User: The target is an ATP-cone domain-containing protein from Brevibacillus.

Target sequence: MSQETNRSLSDKFSAICRRAAEGDPVARAVKTITEALLEGRISEEQLRQISEVSKQEGVGAAYSLFIDFYKQSQPEEAS

Starting nanobody: QVQLVESGGGLVQPRGSLRLSCAASGFTIITGIMSWYRQAPGKEREMVSTIIPFLFVTNYSDSVKGRFTISRDNAKNTVYLHMNSLKPEDTAVYYCNALLRGRDPWGQGTQVTVSS

Predicted structure:
């Protein structure tokens, strides 16, 4: 959707985006959560919780929480 | 109204230190990606440091890594750039920038001059 947003983030975090493309899981977590924020996919309450976990336990734990939120909002499909 | 106002620039001796401030209004910094850029005379504007406040993640250009530290104070809605071990090549106008949903505001800049 927002190519301008993706390009601007890449410019600001080129090393992180490169490491994410190379498979670094921490870099992938940072990029994924940040893109979700900029696309409006993180509610205020979720942002607060993710931020507190990131502060206390680091980005890996924050990513796990973000994934839990994503699974709860995922349309379950007829699978 | 989204606005960024830089302050704290000035004249400093080599190997000196300086702290820049970027006060944000119209949005809460934890909802954005905050950056410092700089532009020296005759050069392209370049990224200096970026912070993702809500994740406590920071990034620095190679030219400032180890000498500069970006930080924030959520209560004051302000981002800081702590500059140490300053060199003449750090002389530039320093700009604060935010990447927000749908907006990419810039401040008007603050001059930093490192004289020999």
């Amino acid at each position: 959707m927002s190519q301008e947003t993706n390009r601007s983030l890449s410019d600001k975090f080129s090393a992180i985006c490169r490491r994410a493309a190379e498979g670094d899981p921490v870099a992938r977590a940072v990029k994924t959560i940040t893109e979700a924020l900029l696309e409006g996919r993180i509610s205020e309450e979720q942002l607060r919780q993710i931020s507190e976990v990131s502060k206390q336990e680091g980005v890996g734990a924050a990513y796990s929480l973000f994934i839990d939120f994503y699974k709860q909002s995922q349309p379950e499909e007829a699978s | 109204q989204v606005q960024l106002v830089e302050s704290g620039g000035g004249l400093v001796q080599p190997r000196g230190s300086l702290r820049l401030s970027c006060a944000a209004s119209g949005f809460t910094i934890i909802t954005g990606i905050m950056s410092w850029y700089r532009q020296a005379p005759g050069k392209e504007r370049e990224m200096v440091s970026t912070i993702i406040p809500f994740l406590f993640v920071t990034n620095y250009s190679d030219s400032v890594k180890g000498r500069f530290t970006i930080s924030r104070d959520n209560a004051k809605n302000t981002v800081y750039l702590h500059m140490n071990s300053l060199k003449p090549e750090d002389t530039a106008v320093y700009y604060c920038n935010a990447l927000l949903r749908g907006r990419d505001p810039w401040g008007q800049g603050t001059q930093v001059t490192v004289s020999s």

All structures and effects on binding here come from computation, not experiment.

Nanobody Leu55 touches target Val30 and Ile33, with a backbone hydrogen bond to Ser54. Is binding preserved, improved, or reduced following p.Leu55Phe?

Model: Sharply reduced, in the prediction. No reliable pose emerges; the ring may be too bulky here.

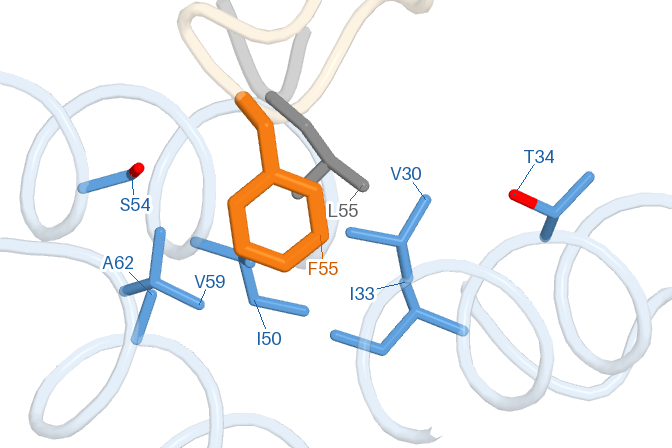
Edit p.Leu55Phe near target Val30, Ile33 and Ser54, with the old side chain gray, the new orange and target residues blue. The close-ups each come from a single predicted structure, whose polar contacts are dashed; the discussion ignores those that don't recur across predictions.

User: Would p.Phe56Glu, which replaces a ring resting on target Ser54 and Lys55, disrupt binding?

Model: Yes, predicted binding weakens. Glutamate only grazes Lys55, so opposite charge apparently cannot replace the ring's packing.

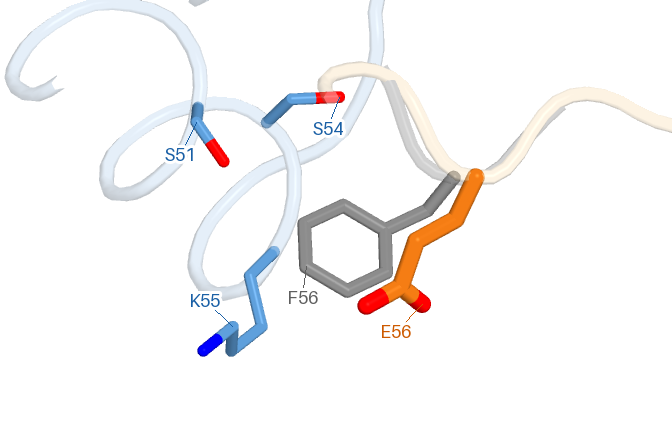
Edit p.Phe56Glu near target Ser54 and Lys55.

User: Nanobody Ile33 contacts target Phe13, Thr34 and Leu38. Where does p.Ile33Val land relative to the baseline?

Model: Above it, as modelled, becoming the new baseline. Valine keeps Phe13 and Leu38 but releases Thr34, perhaps fitting a tight space more easily.

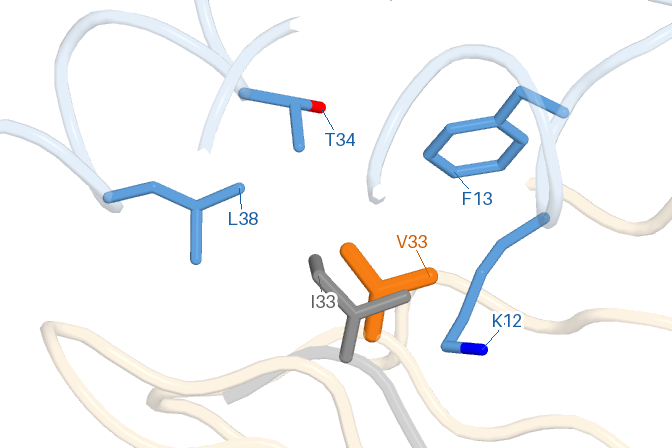
Edit p.Ile33Val near target Phe13, Thr34 and Leu38.

User: Nanobody Phe54 nestles among target Ile33, Leu37, Leu47 and Ile50, with a backbone hydrogen bond to Ser51. Explain what p.Phe54Leu does.

Model: It severely impairs predicted binding. Leucine touches Leu47, Ile50 and Ser51 but loses Ile33, Leu37 and the bond, probably underfilling this hydrophobic pocket.

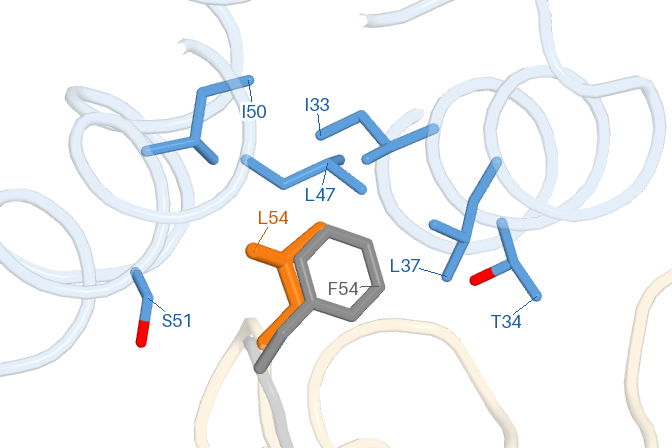
Edit p.Phe54Leu near target Ile33, Leu37, Leu47 and Ile50.

User: Nanobody Val33 touches target Phe13 and Leu38. Is binding preserved, improved, or reduced following p.Val33Met?

Model: Predicted binding is greatly reduced. Methionine meets target Leu9, Lys12 and Phe13 and leaves Leu38, suggesting it is too long for valine's space.

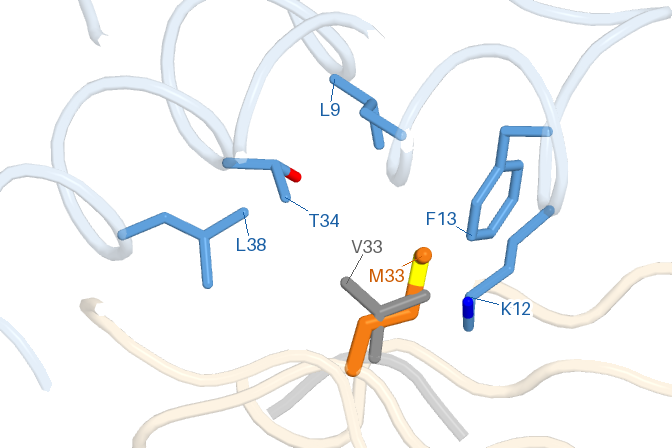
Edit p.Val33Met near target Leu9, Lys12 and Phe13.

User: Nanobody Thr31 only brushes target Leu37 and Leu47. Would p.Thr31Arg disrupt binding?

Model: No, it enhances predicted binding and joins the baseline. Arginine lies against target Leu47 and Glu44, salt-bridges the latter and hydrogen-bonds to the Ile42 backbone. Its reach and positive charge likely explain the gain.

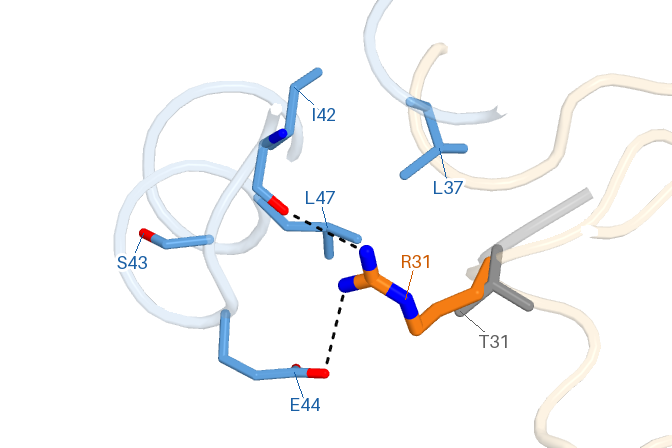
Edit p.Thr31Arg near target Ile42, Glu44 and Leu47.

User: Nanobody Ile30 leans on target Leu47. Where does the p.Ile30Ser mutant land?

Model: Far below the baseline, as computed. Serine makes no lasting contact, and nanobody Asn59 and Asn97 lose hydrogen bonds to target Lys12, which gains other bonds. Whether lost packing or this rearrangement matters more is unclear.

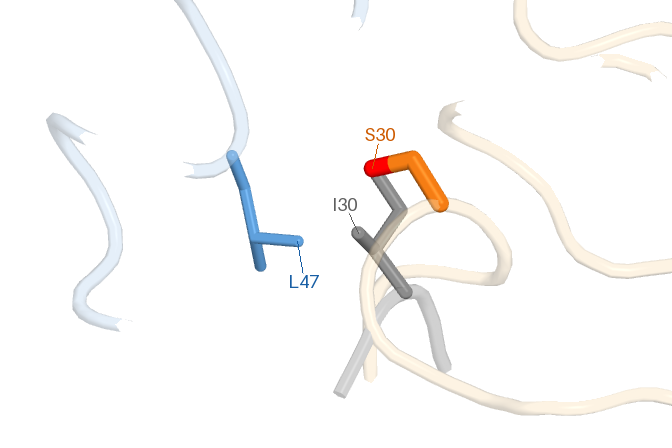
Edit p.Ile30Ser near target Leu47.

User: Nanobody Arg101 lies against target Leu38 and Gly40. Explain what p.Arg101Leu does.

Model: It impairs modelled binding. Leucine contacts target Glu39 instead, possibly a poor partner for a hydrophobic side chain.

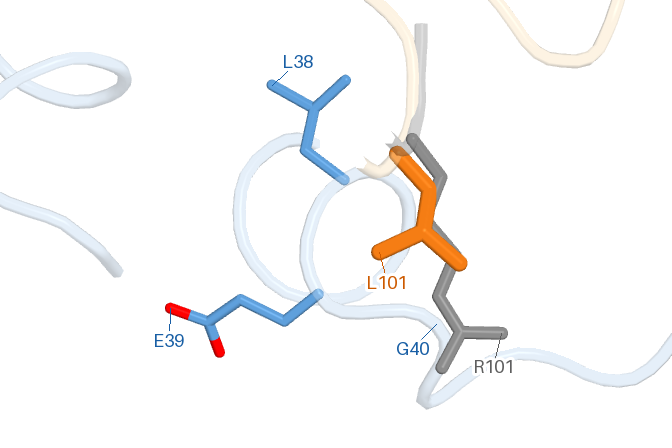
Edit p.Arg101Leu near target Leu38, Glu39 and Gly40.

User: Nanobody Arg31 engages target Ile42, Glu44 and Leu47; Phe56 touches target Lys55; and Leu99 touches target Thr5, Leu9, Lys12 and Leu38. Is binding preserved, improved, or reduced following p.Arg31Asn/p.Phe56Asn/p.Leu99Asp?

Model: Greatly reduced, by prediction. Asn31 keeps only Leu47, Asn56 has no stable partner, and Asp99 keeps only Leu38. Losing the salt bridge and packing probably hurts, but this mutant cannot apportion the blame.

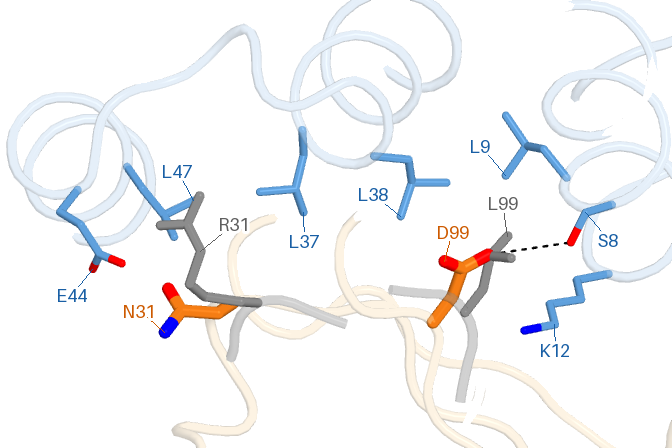
Edits p.Arg31Asn/p.Leu99Asp near target Leu9, Leu38, Glu44 and Leu47.

User: Would p.Arg101Gly, removing the side chain beside target Leu38 and Gly40, disrupt binding?

Model: No, predicted binding looks undisturbed, and the baseline keeps arginine. Glycine merely skims Leu38, so arginine's contacts seem dispensable.

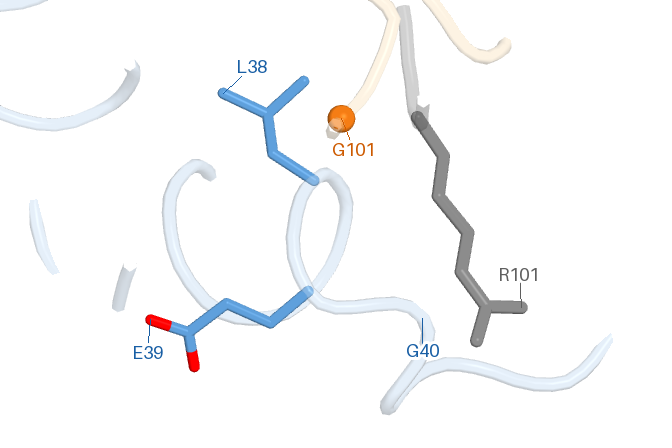
Edit p.Arg101Gly near target Leu38 and Gly40.

User: Where does p.Phe56Asn land alone, replacing the ring on target Lys55?

Model: Below the baseline, in the prediction. Asparagine scarcely reaches Lys55, and nanobody Leu55 loses target Val59, again suggesting the ring provides useful packing.

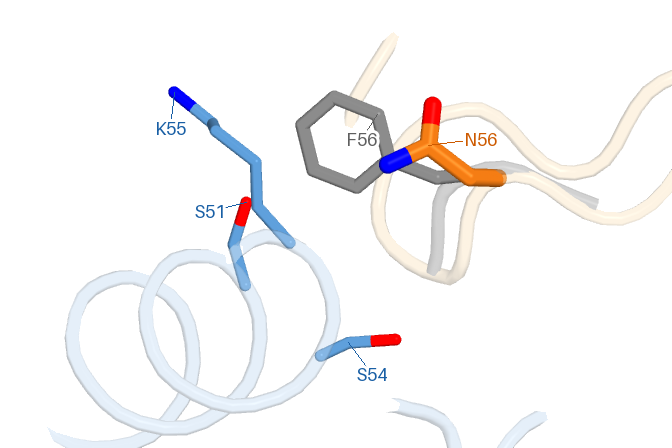
Edit p.Phe56Asn near target Ser54 and Lys55.

User: In the baseline, Val33 touches target Leu38; Leu55 engages target Ile33, Val59 and Ser54; and Asp104 grazes target Thr5. Explain what p.Val33His/p.Leu55Tyr/p.Asp104Pro does.

Model: It severely impairs predicted binding, leaving no trustworthy pose. The rings might crowd the interface, or proline might distort the loop; their effects cannot be separated.

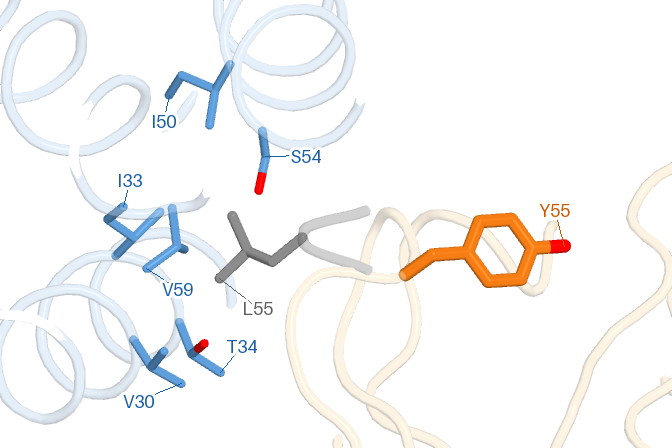
Edit p.Leu55Tyr, overlaid on the earlier design's pose, near target Ile33, Ser54 and Val59.

User: Is binding preserved, improved, or reduced following p.Phe56Leu, at the contact with target Lys55?

Model: Reduced, as modelled. Leucine still touches Lys55, but nanobody Leu55 loses target Val59. Hydrophobicity alone seems insufficient, so the flat ring may matter.

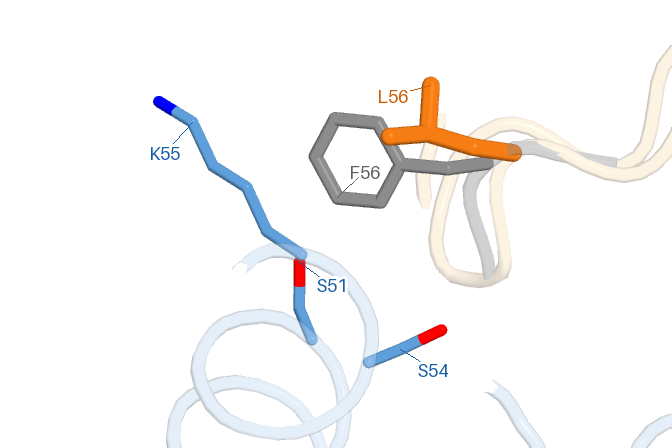
Edit p.Phe56Leu near target Ser54 and Lys55.

User: Would p.Ile30Leu, at the contact with target Leu47, disrupt binding?

Model: No, predicted binding is about the same, and the baseline stays. Leucine retains Leu47, as seems reasonable for a similarly sized hydrophobic residue.

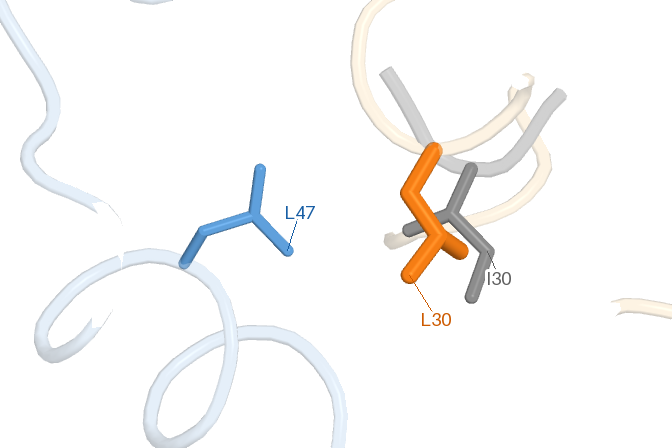
Edit p.Ile30Leu near target Leu47.

User: Nanobody Leu55 touches target Ile33 and Val59, with its backbone bond to Ser54. Where does p.Leu55Met land?

Model: Far below the baseline, as computed. Methionine keeps all three and adds target Val30, so the contacts do not explain the drop.

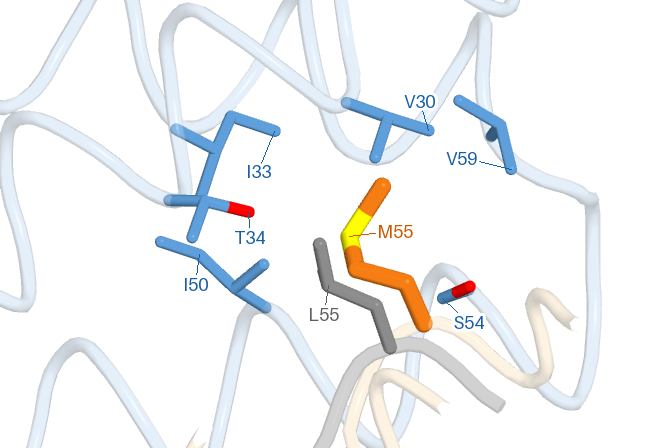
Edit p.Leu55Met near target Val30, Ile33 and Val59.

User: Nanobody Phe54 now contacts target Ile33, Leu37, Ile42, Leu47 and Ile50, with its backbone bond to Ser51. Explain what p.Phe54Trp does.

Model: It greatly impairs predicted binding. Tryptophan loses Leu37 and Ile42 while keeping the rest, and nanobody Leu55 loses target Ile33. The larger ring probably fits the pocket poorly.

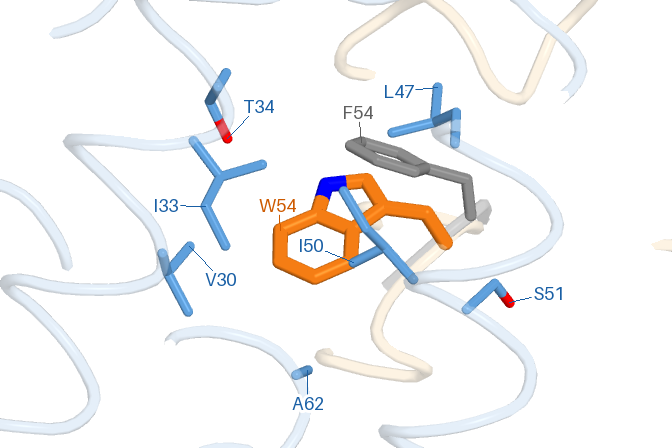
Edit p.Phe54Trp near target Ile33, Leu47 and Ile50.

User: Nanobody Ile30 touches target Leu47, Pro53 has no stable target partner, and Asp104 grazes target Thr5. Is binding preserved, improved, or reduced following p.Ile30Ser/p.Pro53Val/p.Asp104Glu?

Model: Improved, by prediction, and all three edits enter the baseline. Ser30 only brushes target Leu37 and Leu47, Val53 makes no lasting contact, and Glu104 hydrogen-bonds to target Ser8 and salt-bridges Lys12.

Nanobody Arg31 adds target Leu37 and a bond to the Ser43 backbone, Tyr37 bonds to target Asp11, and Val33 loses target Leu38. The new polar contacts may offset a serine that is harmful alone, but no single edit can be credited.

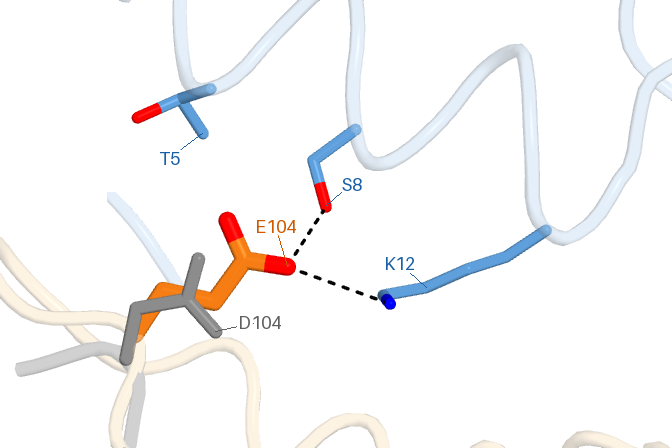
Edit p.Asp104Glu near target Thr5, Ser8 and Lys12.

User: Would p.Ser30Tyr, where serine skims target Leu37 and Leu47, disrupt binding?

Model: Yes, predicted binding weakens. Tyrosine touches target Leu47 and hydrogen-bonds to Ser51, but nanobody Arg31 loses its bond to target Ser43. The bulky ring may disturb its neighbour.

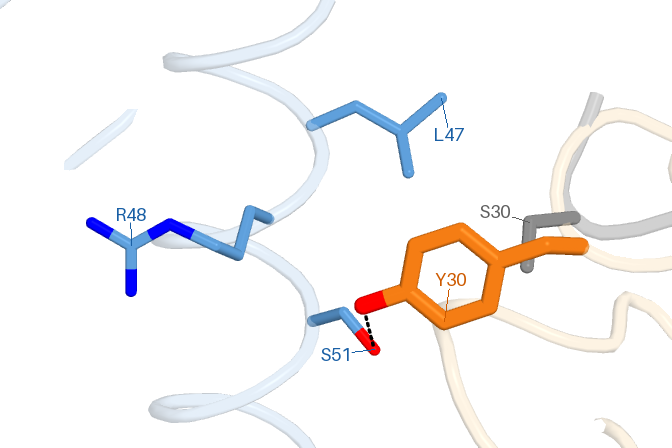
Edit p.Ser30Tyr near target Leu47 and Ser51.

User: Which design comes out best, and what does this target want from a binder?

Model: The best carries p.Ile30Ser/p.Thr31Arg/p.Ile33Val/p.Pro53Val/p.Asp104Glu, with a confidently modelled interface and predicted binding far better than the start's.

Final nanobody: QVQLVESGGGLVQPRGSLRLSCAASGFTISRGVMSWYRQAPGKEREMVSTIIVFLFVTNYSDSVKGRFTISRDNAKNTVYLHMNSLKPEDTAVYYCNALLRGREPWGQGTQVTVSS

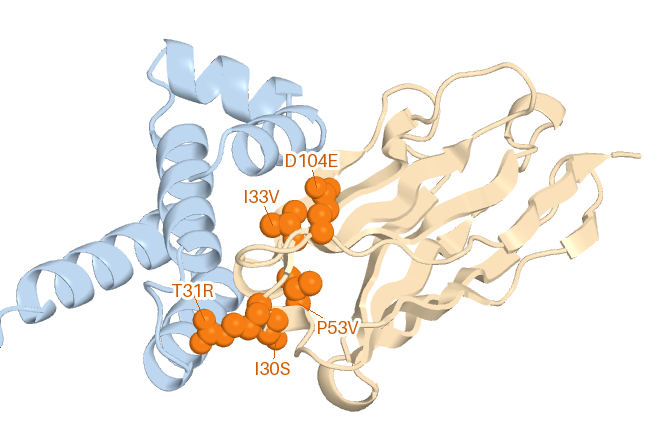
The final complex, with the target pale blue, the nanobody pale orange and side chains that differ from the start as orange spheres.

The predictions favor a closely fitted hydrophobic CDR2: Phe54 in the pocket around target Leu37, Leu47 and Ile50, Leu55 against target Ile33 and Val59, and Phe56 on target Lys55. In CDR1, they favor compact valine at 33 and a long, positive arginine at 31, facing target Glu44.

Target Lys12 gathers polar contacts from nanobody Tyr37, Asn59, Asn97 and Glu104, with Leu99 packed alongside, though none of these is tested alone.

The predictions argue against resizing nanobody Phe54, replacing Leu55 even with methionine, removing the ring at 56, or placing methionine at 33. Position 101 tolerates glycine but not leucine. Position 30 accepts isoleucine or leucine, disfavors tyrosine, and fares well with serine only alongside p.Pro53Val/p.Asp104Glu.